The target was a UDP-N-acetylglucosamine kinase from cyanobacteria (Cyanophyceae), or possibly one domain of it. The site on it combined an exposed strand, the hydrophobic helix surfaces beside that strand, a pair of arginines and several loops. The binder was a nanobody.

Target sequence: MNDKADFAFKTTLAARNFARFIRECKNQDYIINLIYFWLESPELAITRVRRRVASGGHNIPEDIIRRRYERGRRNLTDLYLPLCNTWIVYNNSGDEPQLLAETGINQEVIIYEYRIWNQIRAR

Starting nanobody: EVQLVESGGGLVQPGGSLTLSCAASGFTVGINDMAWYRQAPGKKRELVAYITDINILIYMKSVKGRFTISRDNAKNSVYLQMNSLRAEDTAVYYCAALELATGNEYWGQGTLVTVSS

In silico complex, binder last:
């Protein structure tokens, strides 16, 4: 009998604690990956959504975009990177994604752009 | 009112592929969490894959590398690409959503996937 997935959905998600949910998933042999596209400002995030809407994408209110930006930025280094099995972080502020850091073969952190990476982590 | 409508299930041979789709209405996929669950006959429902609004991806170990969850914000839809299908993947697959602002959960009615030689 395996109630863990059903129990976790009802309890963890309803409690609105994503860190607890993620830790429970890891304890139950789920694999956690993160692909994070960092933007240097919430204003840039809004601009990117507007461009997507002009190209047929779904519109998202600006206050929602700002909250999503802040949630991701605030919790990235303190919560999500330590929790995930693998991760990769891009600087997506320019015209092309720039690889900043990722998990390596031996679970080592590989940093490609130290100055920007330190800026992200200082927050 | 929120509706999640799954499609793409069917009968497929082992080693084959299917793409499940979940179209959402009354709910914005791109700012909430989405998931695929499955339930095989006589078994408990289990989480297959989960995607957060910030692209944390969670997979059950047995499907990692074979299944990929993704979303398309323009179509307000979430997908499960299933490759290298095995008999043990036979189940009813459910799209599920967690509305982050409220904690409300929503479920689709399910789509059957049968993997049989």
């Amino acid at each position: 009998m395996n109630d863990k997935a059903d129990f976790a959905f009802k309890t963890t998600l309803a409690a609105r604690n994503f860190a607890r949910f993620i830790r429970e998933c890891k304890n139950q042999d789920y694999i956690i990956n993160l692909i994070y596209f960092w933007l240097e400002s919430p204003e840039l995030a809004i601009t990117r959504v507007r461009r997507r809407v002009a190209s047929g994408g779904h519109n998202i209110p600006e206050d929602i975009i700002r909250r999503r930006y802040e949630r991701g930025r605030r919790n990235l280094t303190d919560l999500y990177l330590p929790l995930c099995n693998t991760w990769i972080v891009y600087n997506n502020s320019g015209d092309e994604p720039q690889l900043l850091a990722e998990t390596g073969i031996n679970q080592e952190v590989i940093i490609y752009e130290y100055r920007i990476w330190n800026q992200i982590r200082a927050r | 009112e929120v509706q999640l409508v799954e499609s793409g299930g069917g009968l497929v041979q082992p080693g084959g592929s299917l793409t499940l789709s979940c179209a959402a209405s009354g709910f914005t996929v791109g700012i909430n969490d989405m998931a695929w669950y499955r339930q095989a006959p006589g078994k408990k429902r289990e989480l297959v894959a989960y995607i957060t609004d910030i692209n944390i991806l969670i997979y059950m170990k047995s499907v990692k590398g074979r299944f990929t969850i993704s979303r398309d914000n323009a179509k307000n839809s979430v997908y499960l690409q299933m490759n290298s299908l095995r008999a043990e993947d036979t189940a009813v697959y459910y799209c599920a959503a967690l509305e982050l602002a409220t904690g409300n959960e929503y479920w689709g009615q399910g789509t059957l996937v049968t993997v049989s030689s």

Every structure and outcome here was computed, and none was measured in a lab. Residues are numbered sequentially along each chain, without an antibody numbering scheme.

In the starting model, the nanobody's CDR2 ran alongside the target's strand, pairing backbone to backbone with target Ile31, Asn33 and Ile35. CDR1 lay against target Ile60 and Ile64, while CDR3 and part of the framework gathered around target Phe9. Each step made one or two swaps in the working design, the best one so far, and was judged against it.

The first step, T28E+N55G, left the prediction essentially level. In CDR1, Thr28 had only grazed target His58, whereas Glu28 rested against it and formed a hydrogen bond. In CDR2, Gly55 kept the backbone bond that Asn55 had made to target Ile35. The added contact brought no net gain, and the working design stayed as it was.

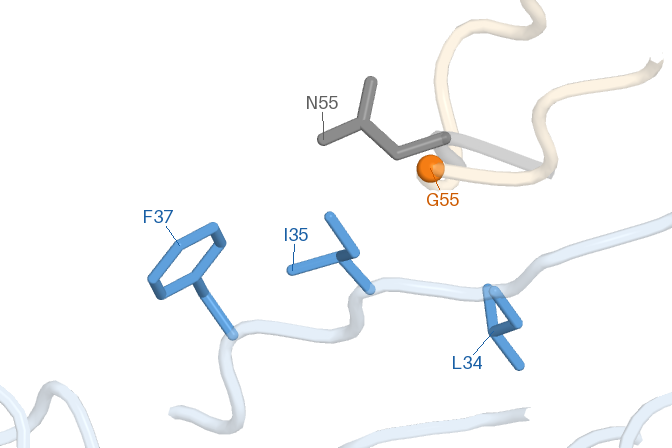
N55G near target Leu34, Ile35 and Phe37, with the old side chain in gray, the new residue in orange and target residues in blue. The close-ups each come from a single predicted structure, whose polar contacts are dashed; the text follows the consensus of the predictions, so the two can differ.

I31T came out behind in the prediction. The nanobody's Ile31 had touched both Ile60 and Ile64 of the target, but threonine reached only Ile64. A shorter, more polar side chain was probably a poorer cover for this greasy pair.

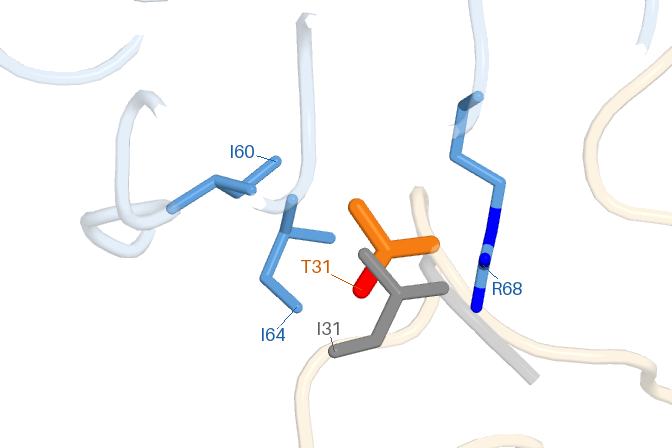
I31T beside target Ile60, Ile64 and Arg68.

D53V+I56Y, both in CDR2, was predicted to weaken binding severely. Asp53 had formed a salt bridge with target Arg71 and a backbone hydrogen bond to Arg68, while Ile56 had nestled against target Leu34 and Tyr80. The variant could not be placed reliably, so there were no new contacts to read. Losing the charge, crowding a hydrophobic recess, or both may have been responsible.

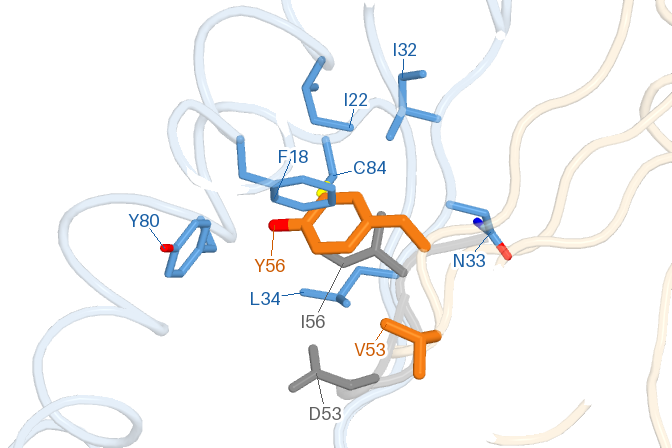
D53V+I56Y with target Phe18, Ile22, Leu34 and Tyr80.

The predicted effect of I54Y was negative. Ile54 in CDR2 had leaned on target Tyr80, and the tyrosine met Gly72 instead. Framework Lys64 also lost its hydrogen bond to target Asn33. The rigid ring may have been an awkward fit in this spot.

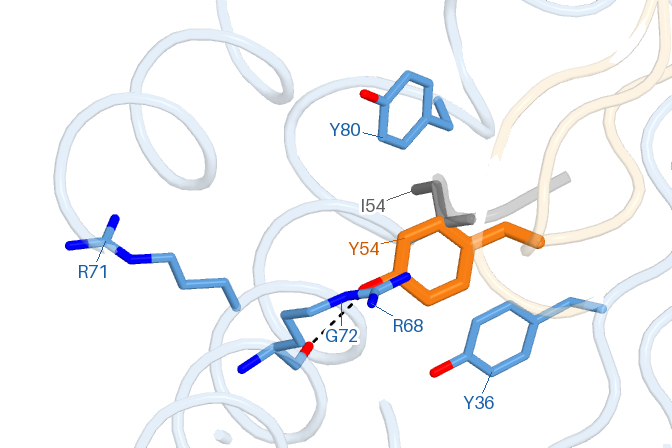
I54Y among target Tyr36, Arg68, Arg71, Gly72 and Tyr80.

L57Y+Y59W was expected to enhance affinity, and it became the working design. Both CDR2 positions kept their backbone bonds to the target strand. Tyr57 extended across target Asn33 and Ile35, where leucine had touched only Asn33, and Trp59 gained a hydrogen bond to Asn33 as the nanobody's Lys64 lost its own. The nanobody's Arg71 also no longer sat close to the like-charged target Arg68. The larger aromatics plausibly reinforced the strand pairing, though neither swap was tested alone.

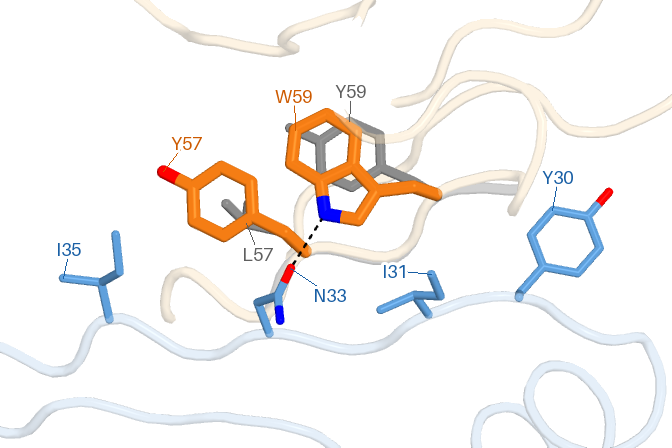
L57Y+Y59W along target Tyr30, Ile31, Asn33 and Ile35.

Next, T28S+N55F was expected to hurt. In the new working design, Thr28 lay against target His58 and hydrogen-bonded to it, but serine hardly reached it. Phe55 preserved the backbone bond to target Ile35 without finding a partner for its ring. Either the loosened CDR1 contact or an exposed hydrophobic group could have been the cost.

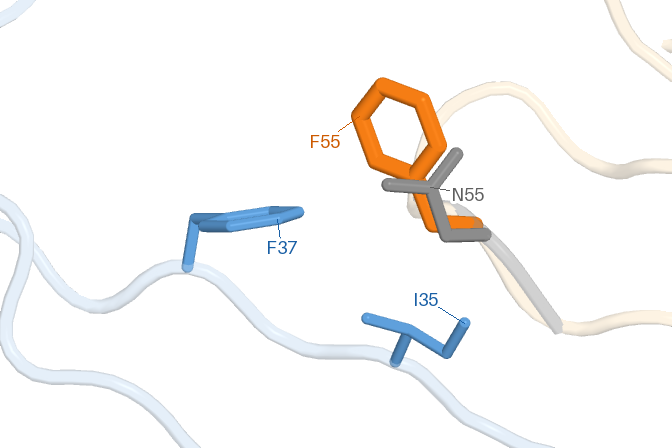
N55F next to target Ile35 and Phe37.

I54L came out ahead in the prediction and was carried forward. Leucine retained the contact with target Tyr80 and added Arg68 and Arg71, while the neighboring Asp53 settled against target Arg68. Leucine is the same size as isoleucine but branches farther from the backbone, which probably let it reach the hydrocarbon stems of the arginines.

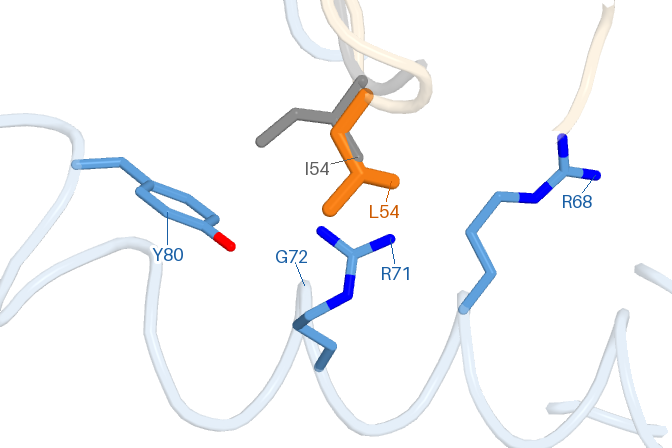
I54L among target Arg68, Arg71, Gly72 and Tyr80.

I58L+L98Y fell far behind in the prediction. Ile58 in CDR2 had been seated in a hydrophobic cluster of target Phe21, Ile22, Cys25, Tyr30 and Ile32, and Leu98 in CDR3 had lain along target Phe9, Lys10 and Thr11. No trustworthy arrangement of the complex emerged after the swaps. The cluster may have depended on isoleucine's shape, or the loop may have lacked room for tyrosine.

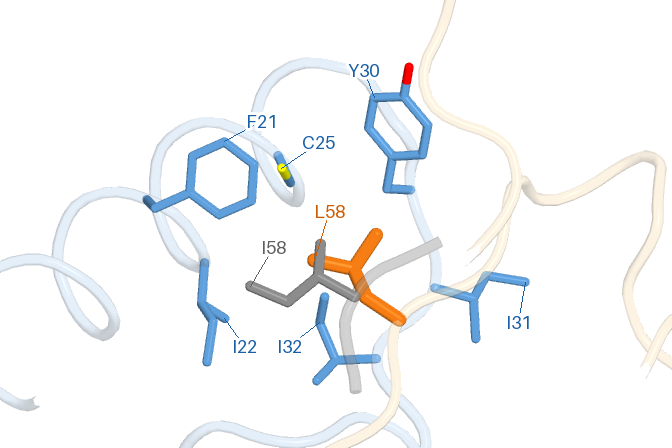
I58L with target Phe21, Ile22, Cys25, Tyr30 and Ile32.

N55G, this time alone, was expected to reduce affinity. The backbone bond to target Ile35 survived, so the contacts did not explain the result. Glycine's flexibility might have made the strand pairing costlier, an effect that Glu28 or the different background could have masked in the first step.

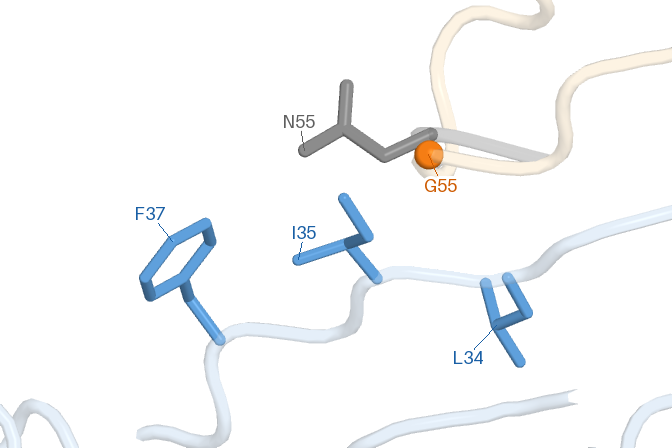
N55G beside target Leu34, Ile35 and Phe37.

For Y50A+L100D, the predicted effect was strongly negative. Tyr50 in CDR2 had rested on target Phe21, and alanine made no lasting contact. In CDR3, Asp100 traded leucine's hydrophobic contact with target Leu13 for a salt bridge to Arg68. Meanwhile Leu54 lost both target arginines and Ile56 lost target Tyr80. The new charge pair apparently could not make up for so much lost packing.

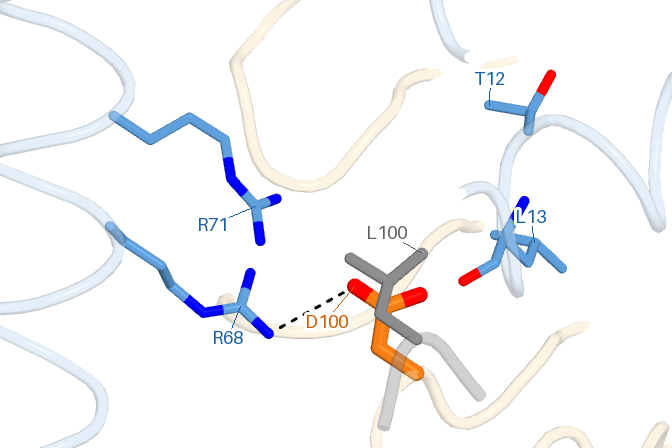
L100D with target Thr12, Leu13, Arg68 and Arg71.

N55L+L98G was predicted to weaken binding by a wide margin. Leu55 kept the backbone bond and added a contact with target Phe37, but Gly98 gave up leucine's hold on target Phe9, Lys10 and Thr11. Uncovering that loop was a plausible cause, although position 55 may have shared the blame.

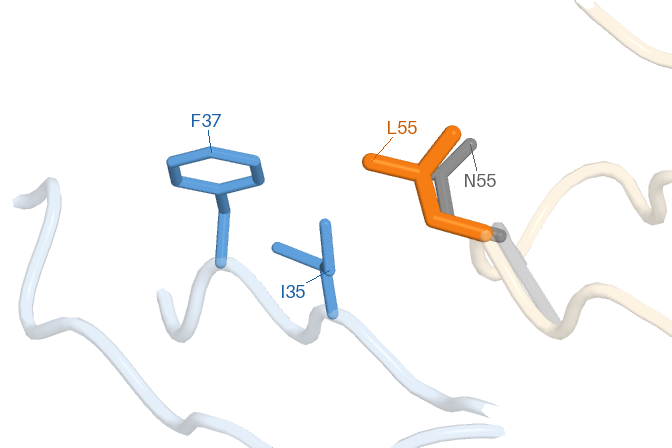
N55L near target Ile35 and Phe37.

L54Y+W59L came out behind in the prediction. Tyr54 kept leucine's partners, touched target Gly72 and hydrogen-bonded to the backbone of Arg68, while Asp53 switched its salt bridge from target Arg71 to Arg68. Leu59 stayed paired with the strand but could not supply tryptophan's hydrogen bond to target Asn33. That loss, or the rearrangement around the ring, seemingly outweighed the extra contacts.

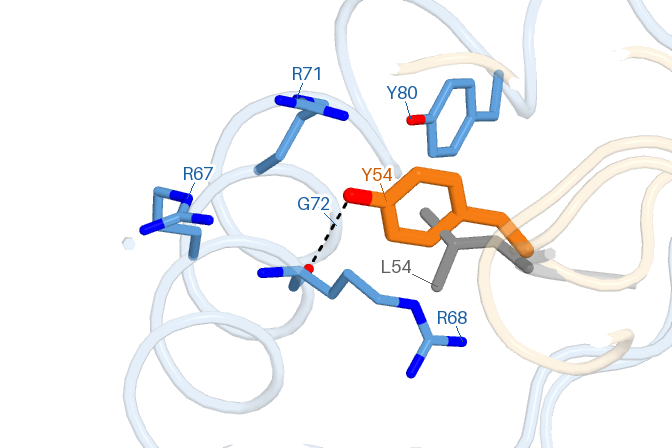
L54Y among target Arg67, Arg68, Arg71, Gly72 and Tyr80.

I31T, retried on the current working design, was again expected to hurt. This time threonine held target Ile60 and let go of Ile64. In neither background did it span the pair as isoleucine had.

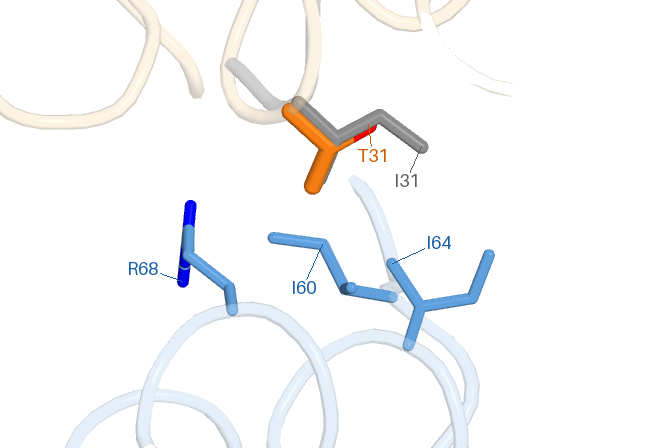
I31T with target Ile60, Ile64 and Arg68.

At the same position, I31Q was expected to reduce affinity sharply. In place of isoleucine's hydrophobic contacts, glutamine merely brushed target Asn59, Ile60 and Arg68. Thr28 lost its hydrogen bond to target His58, Gly30 lost its backbone bond to target Arg68, and Asp53 no longer lay against that arginine. A long polar side chain here appeared to unsettle the surrounding loop.

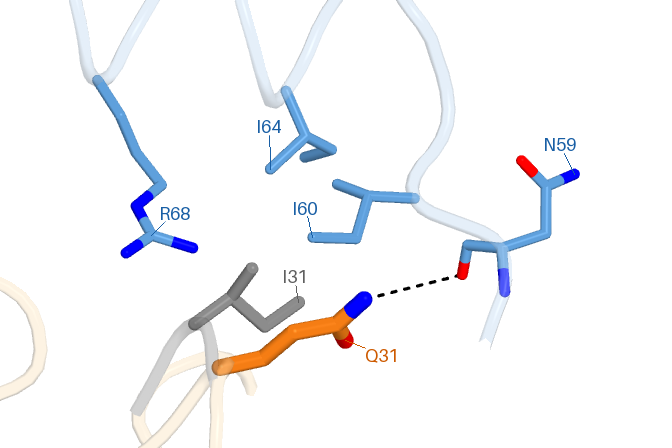
I31Q near target Asn59, Ile60, Ile64 and Arg68.

G30T+I31V was predicted to strengthen binding and joined the working design. Thr30 kept the backbone bond to target Arg68, and Val31 touched both Ile60 and Ile64. Valine is close to threonine in shape, which suggested that polarity, more than size, had been threonine's problem at position 31. The framework also engaged a target loop: Asn73 met Gly57 and hydrogen-bonded to the backbone of His58, and Asn76 rested on His58. These additions may explain the gain, which could not be assigned to either swap alone.

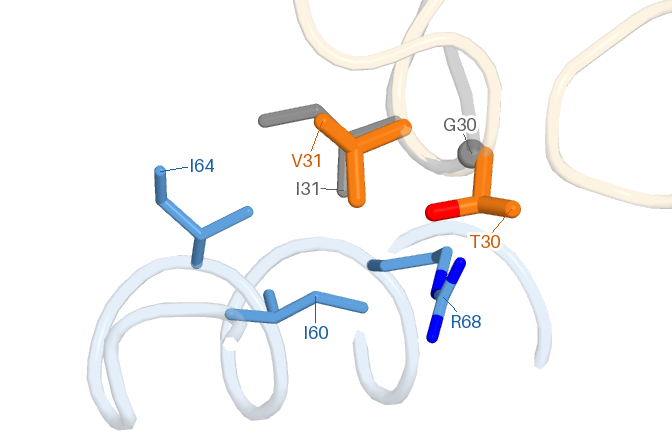
G30T+I31V beside target Ile60, Ile64 and Arg68.

Y50I+A97I had a large negative effect in the prediction. Ile50 still touched target Phe21, but Ile97 in CDR3 found no stable partner where alanine had skimmed target Phe9. The nanobody shifted on the target, bringing Leu54 against Phe18 and breaking Asn73's contacts with Gly57 and His58. Either the missing ring or the added bulk could have caused that movement.

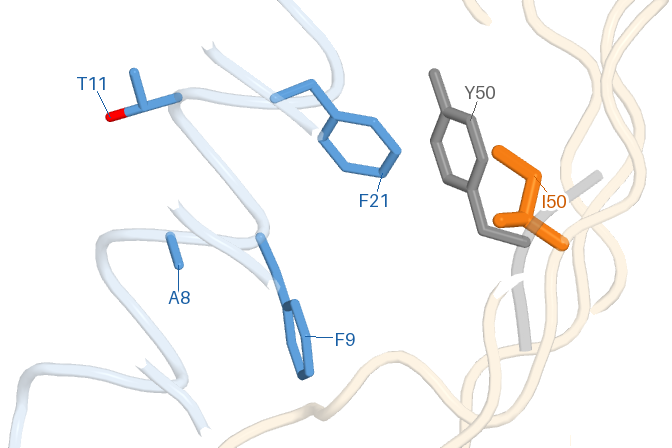
Y50I with target Ala8, Phe9, Thr11 and Phe21.

The best design overall therefore carried G30T+I31V+I54L+L57Y+Y59W. It came out far ahead of the starting nanobody in the prediction, with a confidently modelled interface.

Final sequence: EVQLVESGGGLVQPGGSLTLSCAASGFTVTVNDMAWYRQAPGKKRELVAYITDLNIYIWMKSVKGRFTISRDNAKNSVYLQMNSLRAEDTAVYYCAALELATGNEYWGQGTLVTVSS

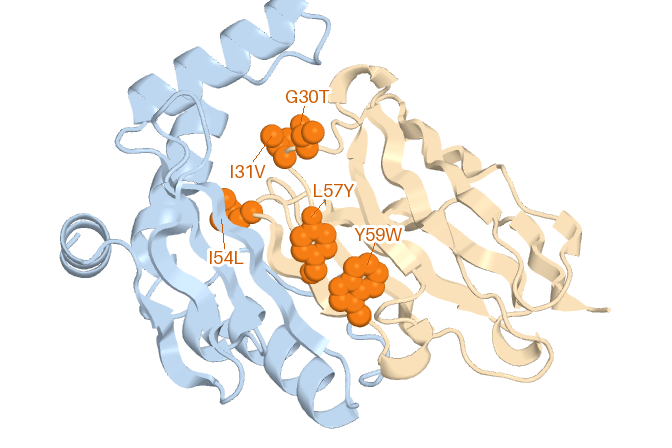
The whole final complex, with the target in pale blue, the nanobody in pale orange and the side chains that differ from the start as orange spheres.

Against this target, the predictions favored a CDR2 paired with the exposed strand through the backbones of positions 55, 57 and 59. The preferred side chains there were Asn55 and the combination of Tyr57 and Trp59, whose indole could hydrogen-bond to target Asn33. Between them, Ile56 and Ile58 filled the hydrophobic surface beside the strand, with Tyr50 on target Phe21. Target Arg68 and Arg71 were best met by an acid at 53 and a leucine at 54. On the flanks, the favored design used a branched hydrophobic residue at 31, best as valine alongside Thr30, to span target Ile60 and Ile64, and it kept Leu98 and Leu100 against target Phe9 and Leu13.

The predictions disfavored polar residues at 31, tyrosine at 54 and glycine alone at 55. Pairs of swaps that disturbed Tyr50, Asp53 and Ile56, Ile58 or Leu98 fared especially badly, so those residues looked safest left in place, although their individual contributions were never separated. A new salt bridge or hydrogen bond was no guarantee of a predicted gain, particularly when existing hydrophobic contacts were lost along the way.